# A Nanobody on a Helix-Turn-Helix Domain: Reading the Interface Substitution by Substitution

The target is an HTH cro/C1-type domain-containing protein from bacteria; domains of this family typically bind DNA. The binder is a nanobody, numbered sequentially along the chain shown.

Target sequence: MHLKKIIQLVKDRRESLQVTQEALAELSGVGLRTLKQFESGKGNPTLSTVQHIADALGMEVTLTIKDLRTDQ

Starting binder sequence: QVQLQESGGGLVMTGGSLRLSCAVSGRTLSSLAVAWFRQAPGKEREFVSGMIGSGPYGYSADSVKDRFTISRDKTKNTVYLQMNSLKPEDTAVYYCAAVDLRSGRGPFSASGYDYWGQGTQVTVSS

The two are predicted to dock like this:
């Protein structure tokens, strides 16, 4: 999953819950400036930052195994 | 079925503190968005503080932000509201509310919550 897709999923969830960026910063413990940069696509978020944001929104970051055989 | 039971209300002097409790049964707290609302006489029910998901932090309304803190105890499946520096304008019936996290509904409006406690009265005197 590309970072841009992760950002879109987070933004969509935040907006569906009617949570402002300020409220999300408080809920996640992530600084407001960092959160704004994340949602704008200008940041370079650590996995820890993404996990804190996801936890605050009732989301989970997971990895799945790709099926790479289709290109063989 | 989700059931919510508030406790800890009472009479307190201005400047005092109270801790409200909300015992949750029927579901684990990790599957719920939870919040405290309050209703003063002659006013509409208003958002006080809430928690979403599994994160350790909550969010409080601007009017109480530096004085009230929401928290939870995972082992007791209980939500708390620590209320400090209480003022007469904090006098209200306080309600605990919950909704399924997957609902996508807004956590700051009373209409966004499906499950409600009966309320506990908090009275702050001069």
């Amino acid at each position: 999953m590309h970072l841009k897709k992760i950002i879109q999923l987070v933004k969509d969830r935040r907006e569906s819950l009617q949570v402002t960026q300020e409220a999300l910063a408080e809920l996640s413990g992530v600084g407001l400036r960092t959160l704004k940069q994340f949602e704008s696509g200008k940041g370079n978020p650590t996995l820890s930052t993404v996990q804190h944001i996801a936890d605050a929104l009732g989301m989970e970051v997971t990895l799945t195994i790709k099926d790479l055989r289709t290109d063989q | 079925q989700v059931q919510l039971q508030e406790s800890g209300g009472g009479l307190v002097m201005t400047g005092g503190s109270l801790r409200l409790s909300c015992a949750v049964s029927g579901r684990t707290l990790s599957s719920l968005a939870v919040a405290w609302f309050r209703q003063a006489p002659g006013k509409e029910r208003e958002f006080v503080s809430g928690m979403i998901g599994s994160g350790p932090y909550g969010y409080s309304a601007d009017s109480v932000k530096d004085r009230f803190t929401i928290s939870r105890d995972k082992t007791k499946n209980t939500v708390y509201l620590q209320m400090n520096s209480l003022k007469p304008e904090d006098t209200a019936v306080y309600y605990c509310a919950a909704v399924d996290l997957r609902s996508g509904r807004g956590p700051f409006s009373a209409s966004g919550y499906d499950y409600w406690g009966q309320g506990t009265q908090v009275t702050v005197s001069s």

The site on the target combines helix residues (Arg13, Ser16, Leu17, Ala23, Glu26, Leu27, Ser28, Asp55, Ala56, Leu57) with loop residues (Gln18, Val19, Gly29, Gly58). Much of it is oily, with charges at Arg13, Glu26 and Asp55. The binder can reach it with its three variable loops, CDR1, CDR2 and CDR3. The structures and binding outcomes below all come from a prediction model; none is a laboratory measurement.

The starting design is the first incumbent, and the model cannot place it on the target with confidence. Each trial changes the incumbent of that moment.

## The CDR3 tip and CDR2 position 56

Trial 1. Problem: Gly106 of the binder sits in CDR3. G106D gives this small, flexible position a negatively charged side chain. How does the substitution fare?

Solution: It is predicted to impair binding, so the incumbent stays. Neither version is placed confidently, so there are no reliable contacts to explain the result.

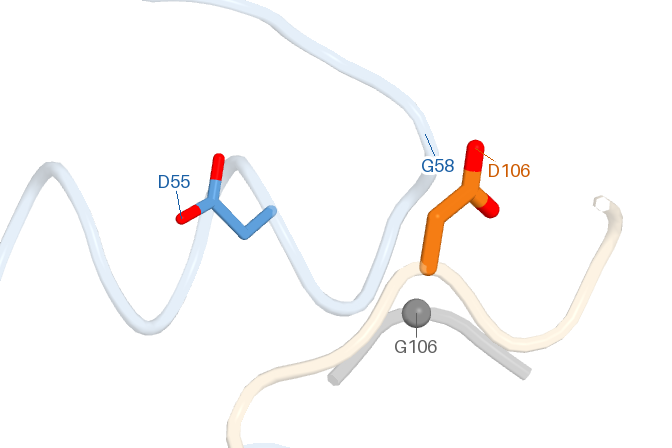
Close-up of G106D, the old binder laid onto the new pose, with the old side chain gray, the new one orange, and the target's Asp55 and Gly58 blue. These views use one predicted model apiece and draw its polar contacts as dashes; a bond that most other predictions lack is treated as absent in the text.

Trial 2. Problem: R105K, next door in CDR3, keeps the positive charge but changes the group that carries it. Does the score move?

Solution: Hardly at all; the substitution is predicted to be harmless, and the incumbent is kept. Lys105 makes only a light contact with the target's Leu17, while the incumbent has no trusted pose for comparison. The retained charge may be why so little changes.

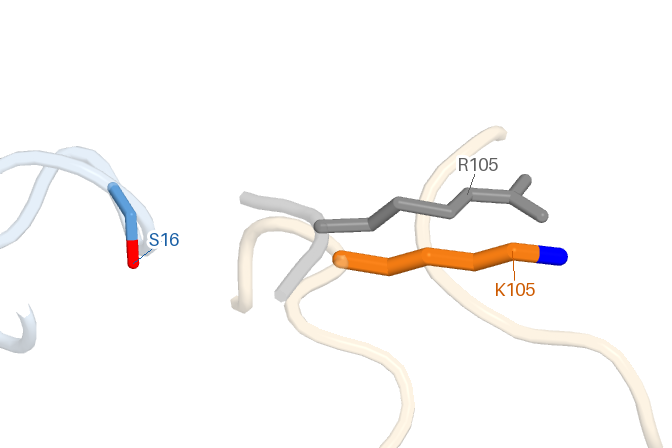
Close-up of R105K, with the target's Ser16 drawn.

Trial 3. Problem: Leu101 lies near the start of CDR3. L101D exchanges its oily side chain for a charged one. Is that better or worse?

Solution: The variant is predicted to bind worse, and Leu101 remains. With no dependable pose before or after, the contacts cannot say why.

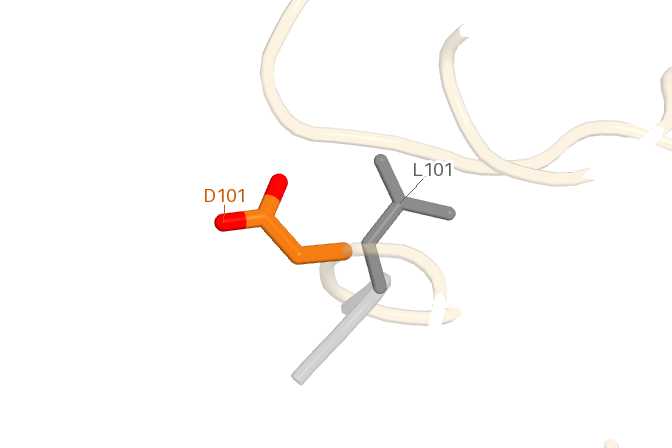
Close-up of L101D, the old binder laid onto the new pose; no target residue is close enough to be drawn.

Trial 4. Problem: Pro56 belongs to CDR2. P56R replaces a rigid residue with a long, positively charged one. What does the model make of it?

Solution: P56R is inferior by the score and is not carried forward. Here too the binder's position is uncertain in both versions, which leaves the cause open.

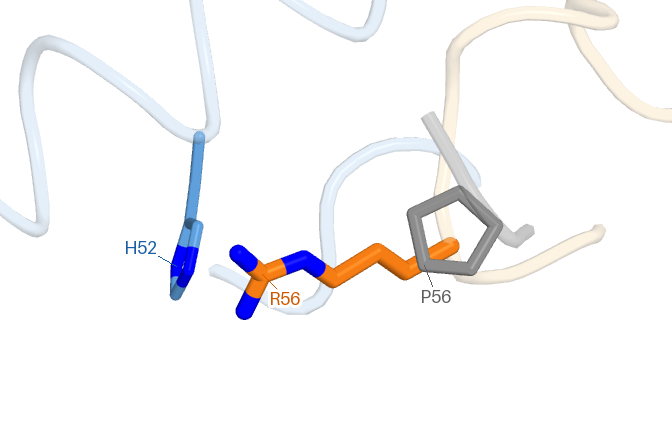
Close-up of P56R, with the target's His52 drawn.

Trial 5. Problem: Gly104 is in the middle of CDR3 and has no side chain beyond a hydrogen. G104N adds a polar amide. What follows?

Solution: The substitution is predicted to improve binding by a large margin, and G104N enters the incumbent. Where there was no confident placement, Asn104 now hydrogen-bonds to the target's Arg13. A likely reason is that asparagine offers a polar group suited to arginine, which glycine lacks.

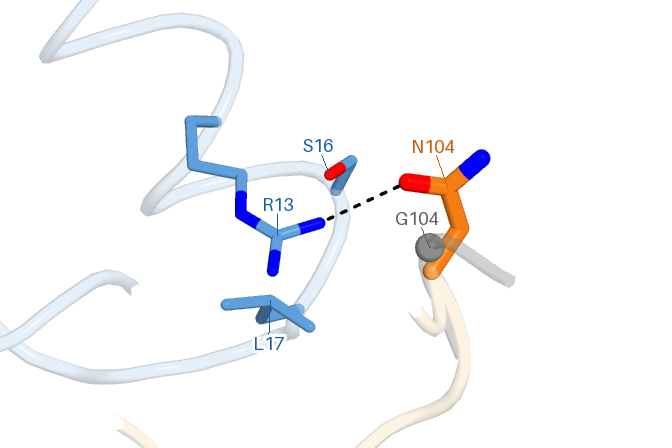
Close-up of G104N, with the target's Arg13, Ser16 and Leu17 drawn.

## CDR2 and CDR3 around the target's Leu27, Asp55 and Gly58

Trial 6. Problem: The binder's Gly58 is in CDR2. G58K puts a long, charged side chain there. Can the position take it?

Solution: By the prediction, no: G58K is expected to bind far more weakly, and glycine stays. Gly58 lightly touches the target's Glu26 and Leu27, and with lysine the confident pose disappears. The inference is that this close spot has little room for a side chain.

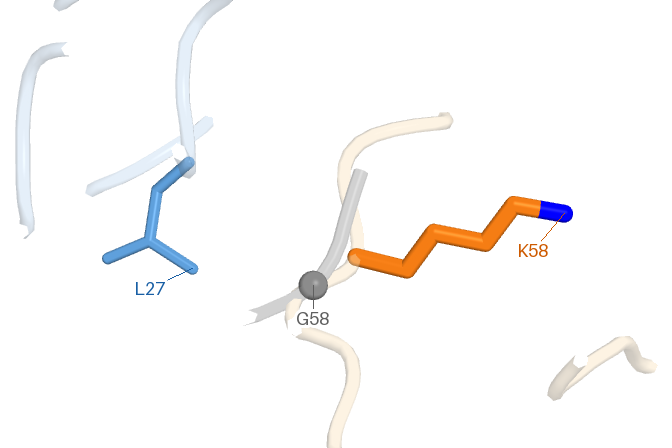
Close-up of G58K, with the target's Leu27 drawn.

Trial 7. Problem: L101I returns to CDR3 and swaps one oily side chain for another of the same size but different branching. Does so small a change register?

Solution: Yes, it is predicted to be helpful, and L101I joins G104N in the incumbent. Residue 101 keeps the same contacts, a hydrogen bond from its backbone to the target's Arg13 and packing against Gly58. Elsewhere, the binder's Ile52 now also packs against Leu57. That extra oily contact may contribute, though the link to position 101 is not obvious.

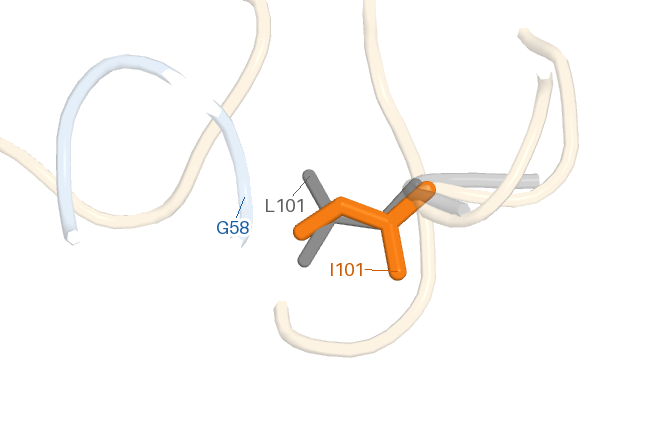
Close-up of L101I, with the target's Gly58 drawn.

Trial 8. Problem: Ile52 sits in CDR2. I52M substitutes a longer, more flexible oily side chain. Is it an even trade?

Solution: Not by the score, where I52M is far inferior; Ile52 is retained. Isoleucine packs on the target's Leu27 and Leu57, whereas methionine packs on Ala56, Leu57 and Gly58. Backbone hydrogen bonds from Gly53 to Ala56 and from Ser54 to Asp55 are lost, while the Ser54 side chain gains one to the backbone of Asp55. With contacts both lost and gained, the size of the drop is not fully explained.

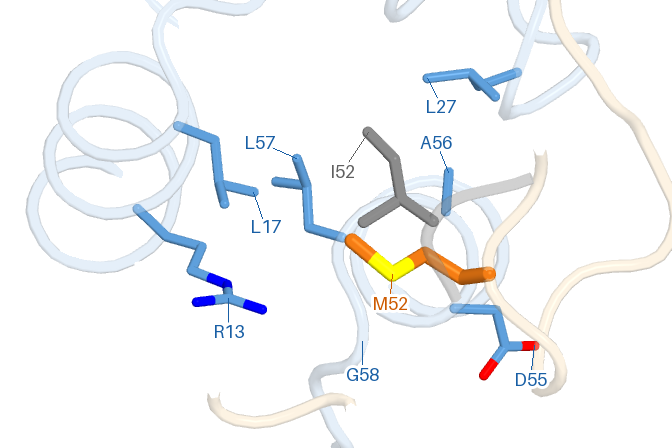
Close-up of I52M, with target residues including Leu27, Asp55, Ala56 and Leu57 drawn.

Trial 9. Problem: Four substitutions arrive together: Y57R and G58P in CDR2, R102L and N104H in CDR3. How does the set score?

Solution: The set is predicted to be strongly harmful, and none of it is kept. In the incumbent, Tyr57 packs on the target's Leu27, Ser28 and Gly29, Gly58 grazes Glu26 and Leu27, Arg102 lightly touches Arg13, and Asn104 hydrogen-bonds to Arg13. No confident pose survives the change. Losing an aromatic ring at 57 may matter, but the blame cannot be divided among the four.

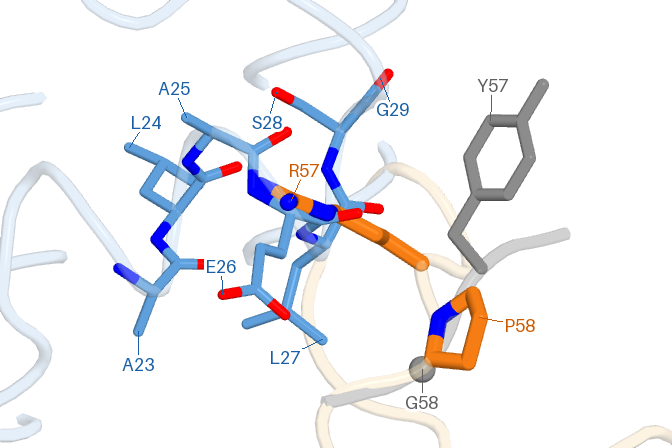
Close-up of Y57R and G58P, the variant laid onto the earlier design's pose, with target residues including Glu26, Leu27 and Gly29 drawn.

Trial 10. Problem: Gly55 is at the turn of CDR2. G55Y gives it a large aromatic ring. Does the ring find a use?

Solution: Apparently not; the variant is predicted to bind much worse, and Gly55 stays. Glycine only brushes the target's Asp55, and with tyrosine the model loses its confident placement. Bulk so close to the target is the probable difficulty.

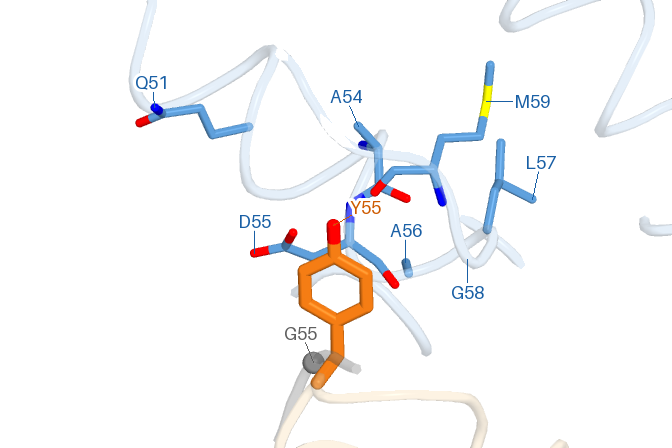
Close-up of G55Y, the variant laid onto the earlier design's pose, with target residues including Asp55, Ala56 and Gly58 drawn.

## The loops facing Arg13, Val19 and Asp55

Trial 11. Problem: Ser103 is a small CDR3 residue beside Asn104. S103R makes it long and positively charged. What happens around it?

Solution: Predicted binding falls sharply, and serine remains. The backbone of Ser103 hydrogen-bonds to the target's Arg13; Arg103 has no lasting contact with the target. Asn104 also gives up its bond to Arg13 and packs on Leu17 instead. The larger side chain probably disturbs this stretch of loop.

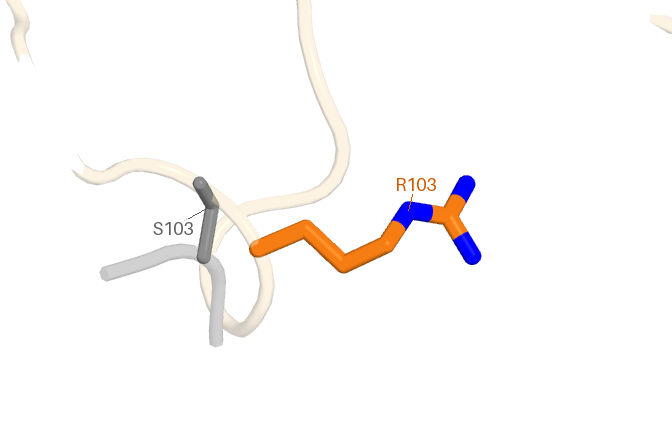
Close-up of S103R; no target residue is close enough to be drawn.

Trial 12. Problem: S54Y places an aromatic ring on CDR2, where the incumbent has a small polar serine. Does the larger surface pay?

Solution: The substitution is predicted to be harmful, though not drastically, and Ser54 is kept. The backbone hydrogen bond to the target's Asp55 persists, and Tyr54 packs on Asp55 and Gly58. In exchange, Ile52 no longer packs on Leu57, and Gly53 loses its backbone bond to Ala56. The bulky ring may gain its own contacts at its neighbors' expense.

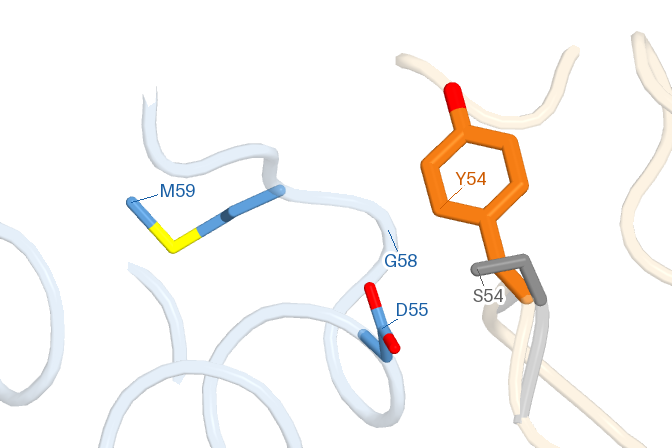
Close-up of S54Y, with the target's Asp55, Gly58 and Met59 drawn.

Trial 13. Problem: G50N, G58N and Y59S in CDR2 are combined with N104K in CDR3. What is the joint result?

Solution: Together they are far inferior by the score, and the incumbent is unchanged. Before, Tyr59 packs on the target's Ala23, Glu26 and Leu27, Gly50 and Gly58 make light contacts nearby, and Asn104 bonds to Arg13. Afterward no pose is trusted. Serine offers far less surface than tyrosine, a plausible part of the loss, but no single substitution can be singled out.

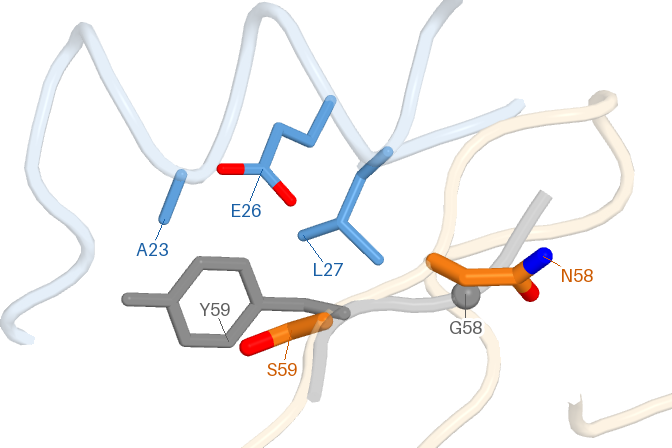
Close-up of Y59S and G58N, the variant laid onto the earlier design's pose, with the target's Ala23, Glu26 and Leu27 drawn.

Trial 14. Problem: R105D revisits CDR3 position 105, this time reversing its charge. Is the position still forgiving?

Solution: Not of this change: R105D is predicted to impair binding severely, and arginine stays. The residue's own contact remains light, reaching Ser16 and Leu17 rather than Leu17 alone. Around it, Ser103 and Asn104 lose their hydrogen bonds to Arg13, and Pro107 stops packing on Val19, while Gly55 gains a backbone bond to Asp55. The shorter, oppositely charged side chain may unsettle the loop.

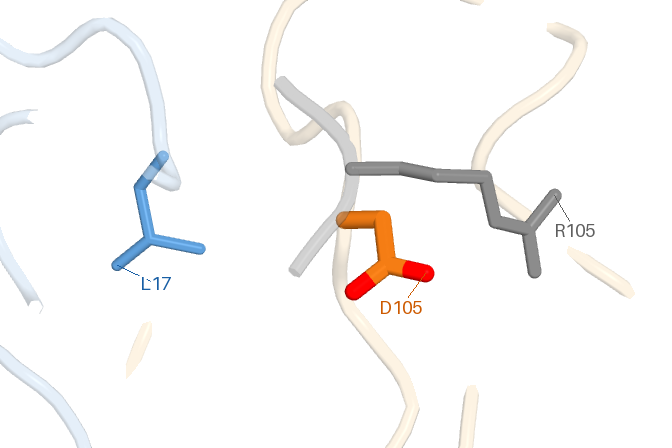
Close-up of R105D, with the target's Leu17 drawn.

Trial 15. Problem: G53Y and G55R in CDR2 are joined by S103F and F108I in CDR3. Do they work as a set?

Solution: The set is predicted to bind far more weakly, so nothing is carried over. The incumbent's Gly53 and Ser103 make backbone hydrogen bonds to the target's Ala56 and Arg13, Gly55 lightly meets Asp55, and Phe108 packs on Val19 and Ala23. All of this goes when the confident pose is lost. Three small residues become bulky at once, a likely strain, yet the individual shares are unknown.

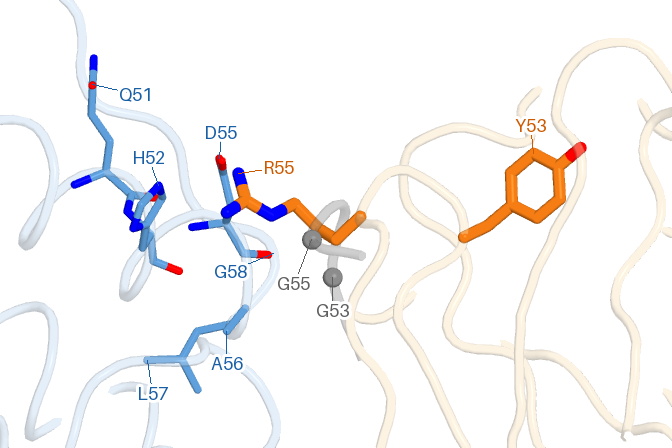
Close-up of G53Y and G55R, the variant laid onto the earlier design's pose, with target residues including Asp55, Ala56 and Gly58 drawn.

## CDR1 position 29 and the paired CDR2 and CDR3 surfaces

Trial 16. Problem: L29F in CDR1, I52M in CDR2, and R105K and P107I in CDR3 are made together. How does the combination compare?

Solution: It is predicted to bind better, and all four substitutions enter the incumbent. Position 29 has no steady target contact before or after. Met52 packs on Ala56 and Leu57, with the same exchange of hydrogen bonds at Gly53 and Ser54 as in trial 8, while Lys105 grazes Ser16 and Leu17. Ile107 still packs on Val19 and trades packing on Leu17 for a backbone hydrogen bond to it. That bond may help, since isoleucine's backbone can hydrogen-bond in a way proline's cannot, but the gain belongs to the set.

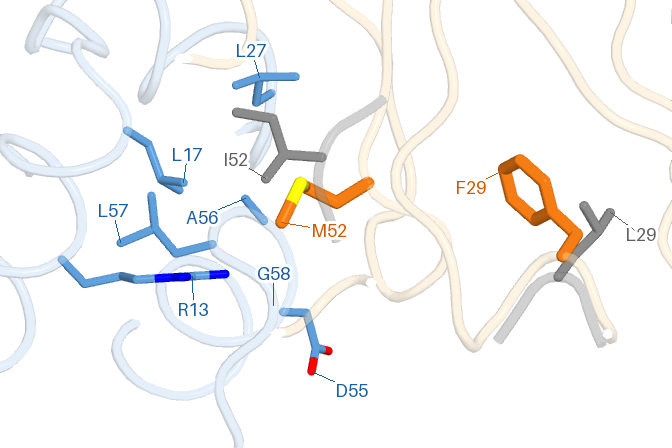
Close-up of I52M and L29F, with target residues including Leu27, Asp55, Ala56 and Leu57 drawn.

Trial 17. Problem: S103N tests position 103 with a polar, uncharged side chain only modestly larger than serine. Is that gentle enough?

Solution: The prediction says otherwise: binding is expected to be much worse, and Ser103 remains. Its backbone bond to the target's Arg13 is lost, Asn104 leaves Arg13 to pack on Leu17, and Phe108 no longer packs on Ala23. Since asparagine carries no charge, size is the likelier problem.

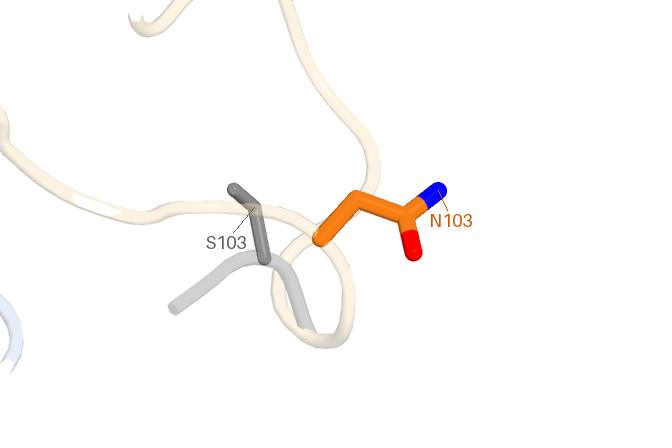
Close-up of S103N; no target residue is close enough to be drawn.

Trial 18. Problem: Four CDR2 positions change at once through G50S, S54G, Y57P and Y59R. What becomes of the loop's hold?

Solution: The combination is predicted to be very harmful and is set aside. In the incumbent, the Ser54 side chain hydrogen-bonds to the backbone of the target's Asp55, Tyr57 packs on Leu27, Ser28 and Gly29, and Tyr59 packs on Ala23, Glu26 and Leu27. Gly50 adds a light touch on Leu27. The variant has no reliable pose. Loss of both aromatic rings is a reasonable suspect, though not an isolated one.

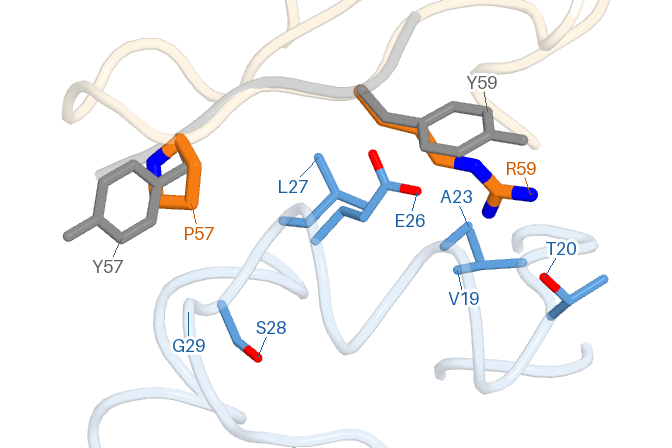
Close-up of Y57P and Y59R, the variant laid onto the earlier design's pose, with target residues including Ala23, Glu26, Leu27 and Gly29 drawn.

Trial 19. Problem: G50V and S54T in CDR2 come with I107F and F108V in CDR3. All are uncharged. Does the interface hold?

Solution: A pose survives, but the set is far inferior by the score and is not adopted. Val50 and Thr54 keep the contacts of the residues they replace. Phe107 keeps the backbone bond to the target's Leu17 but packs there instead of on Val19. Val108 merely skims Gln18, where Phe108 packs on Val19 and Ala23, and Ile101 loses its packing on Gly58. Valine is probably too small to fill phenylalanine's place, though the four effects remain mixed.

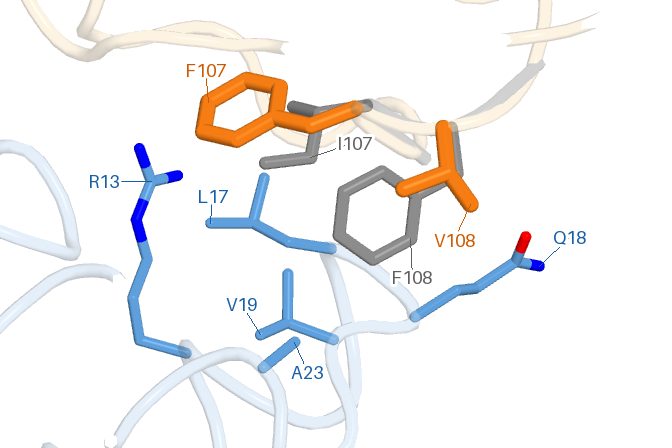
Close-up of I107F and F108V, with target residues including Leu17, Gln18, Val19 and Ala23 drawn.

## The complete interface

The best design overall is the incumbent from trial 16. It carries L29F, I52M, L101I, G104N, R105K and P107I, and is predicted to bind far better than the starting design, now with a confident pose.

Final binder sequence: QVQLQESGGGLVMTGGSLRLSCAVSGRTFSSLAVAWFRQAPGKEREFVSGMMGSGPYGYSADSVKDRFTISRDKTKNTVYLQMNSLKPEDTAVYYCAAVDIRSNKGIFSASGYDYWGQGTQVTVSS

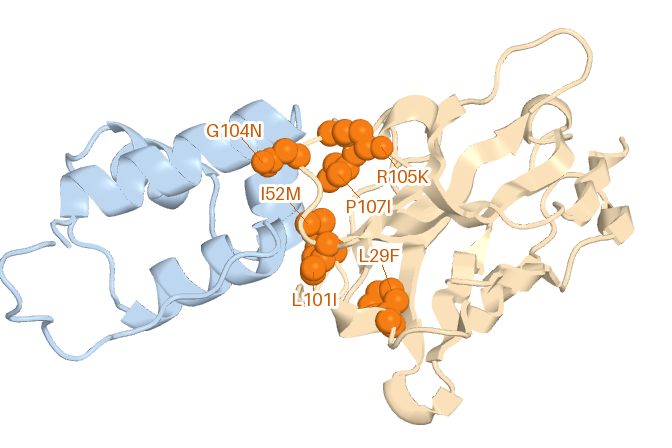
The whole final complex, with the target pale blue, the binder pale orange, and the side chains that differ from the start shown as orange spheres.

## What this target wants from a binder

The predictions favor a CDR3 that holds the target's Arg13. Asn104 gives the clearest lesson: a polar side chain replacing glycine brings a large predicted gain, and in the final model it reaches both Arg13 and Ser16. Position 103 should stay small, since arginine and asparagine each do badly there alone. Position 101 favors an oily residue, isoleucine over leucine; aspartate also scores poorly, though without a pose to explain it.

Beside these, Ile107 and Phe108 cover Val19, and Phe108 also covers Ala23. Keeping an oily residue at 107 and a large aromatic at 108 is sensible, but both were tested only in groups. At 105, a positive charge is tolerated and a negative one is not.

In CDR2, Tyr57 and Tyr59 lie over the oily surface around Leu27. Every set that replaces either one fails in the predictions, which supports keeping them without proving their separate worth. Gly55 and Gly58 are best left without side chains, as single substitutions at each show. Ser54 suits Asp55 as a small polar residue, and tyrosine is worse there. Position 52 wants an oily side chain, but methionine depends on context: harmful alone, it is part of a favored set later. In the framework, Lys65 forms a modelled salt bridge with Glu26 and, though never tested, is worth preserving.

What the predictions advise against is bulk where the loops run close to the target, negative charge at position 105, and exchanging several contact residues at once.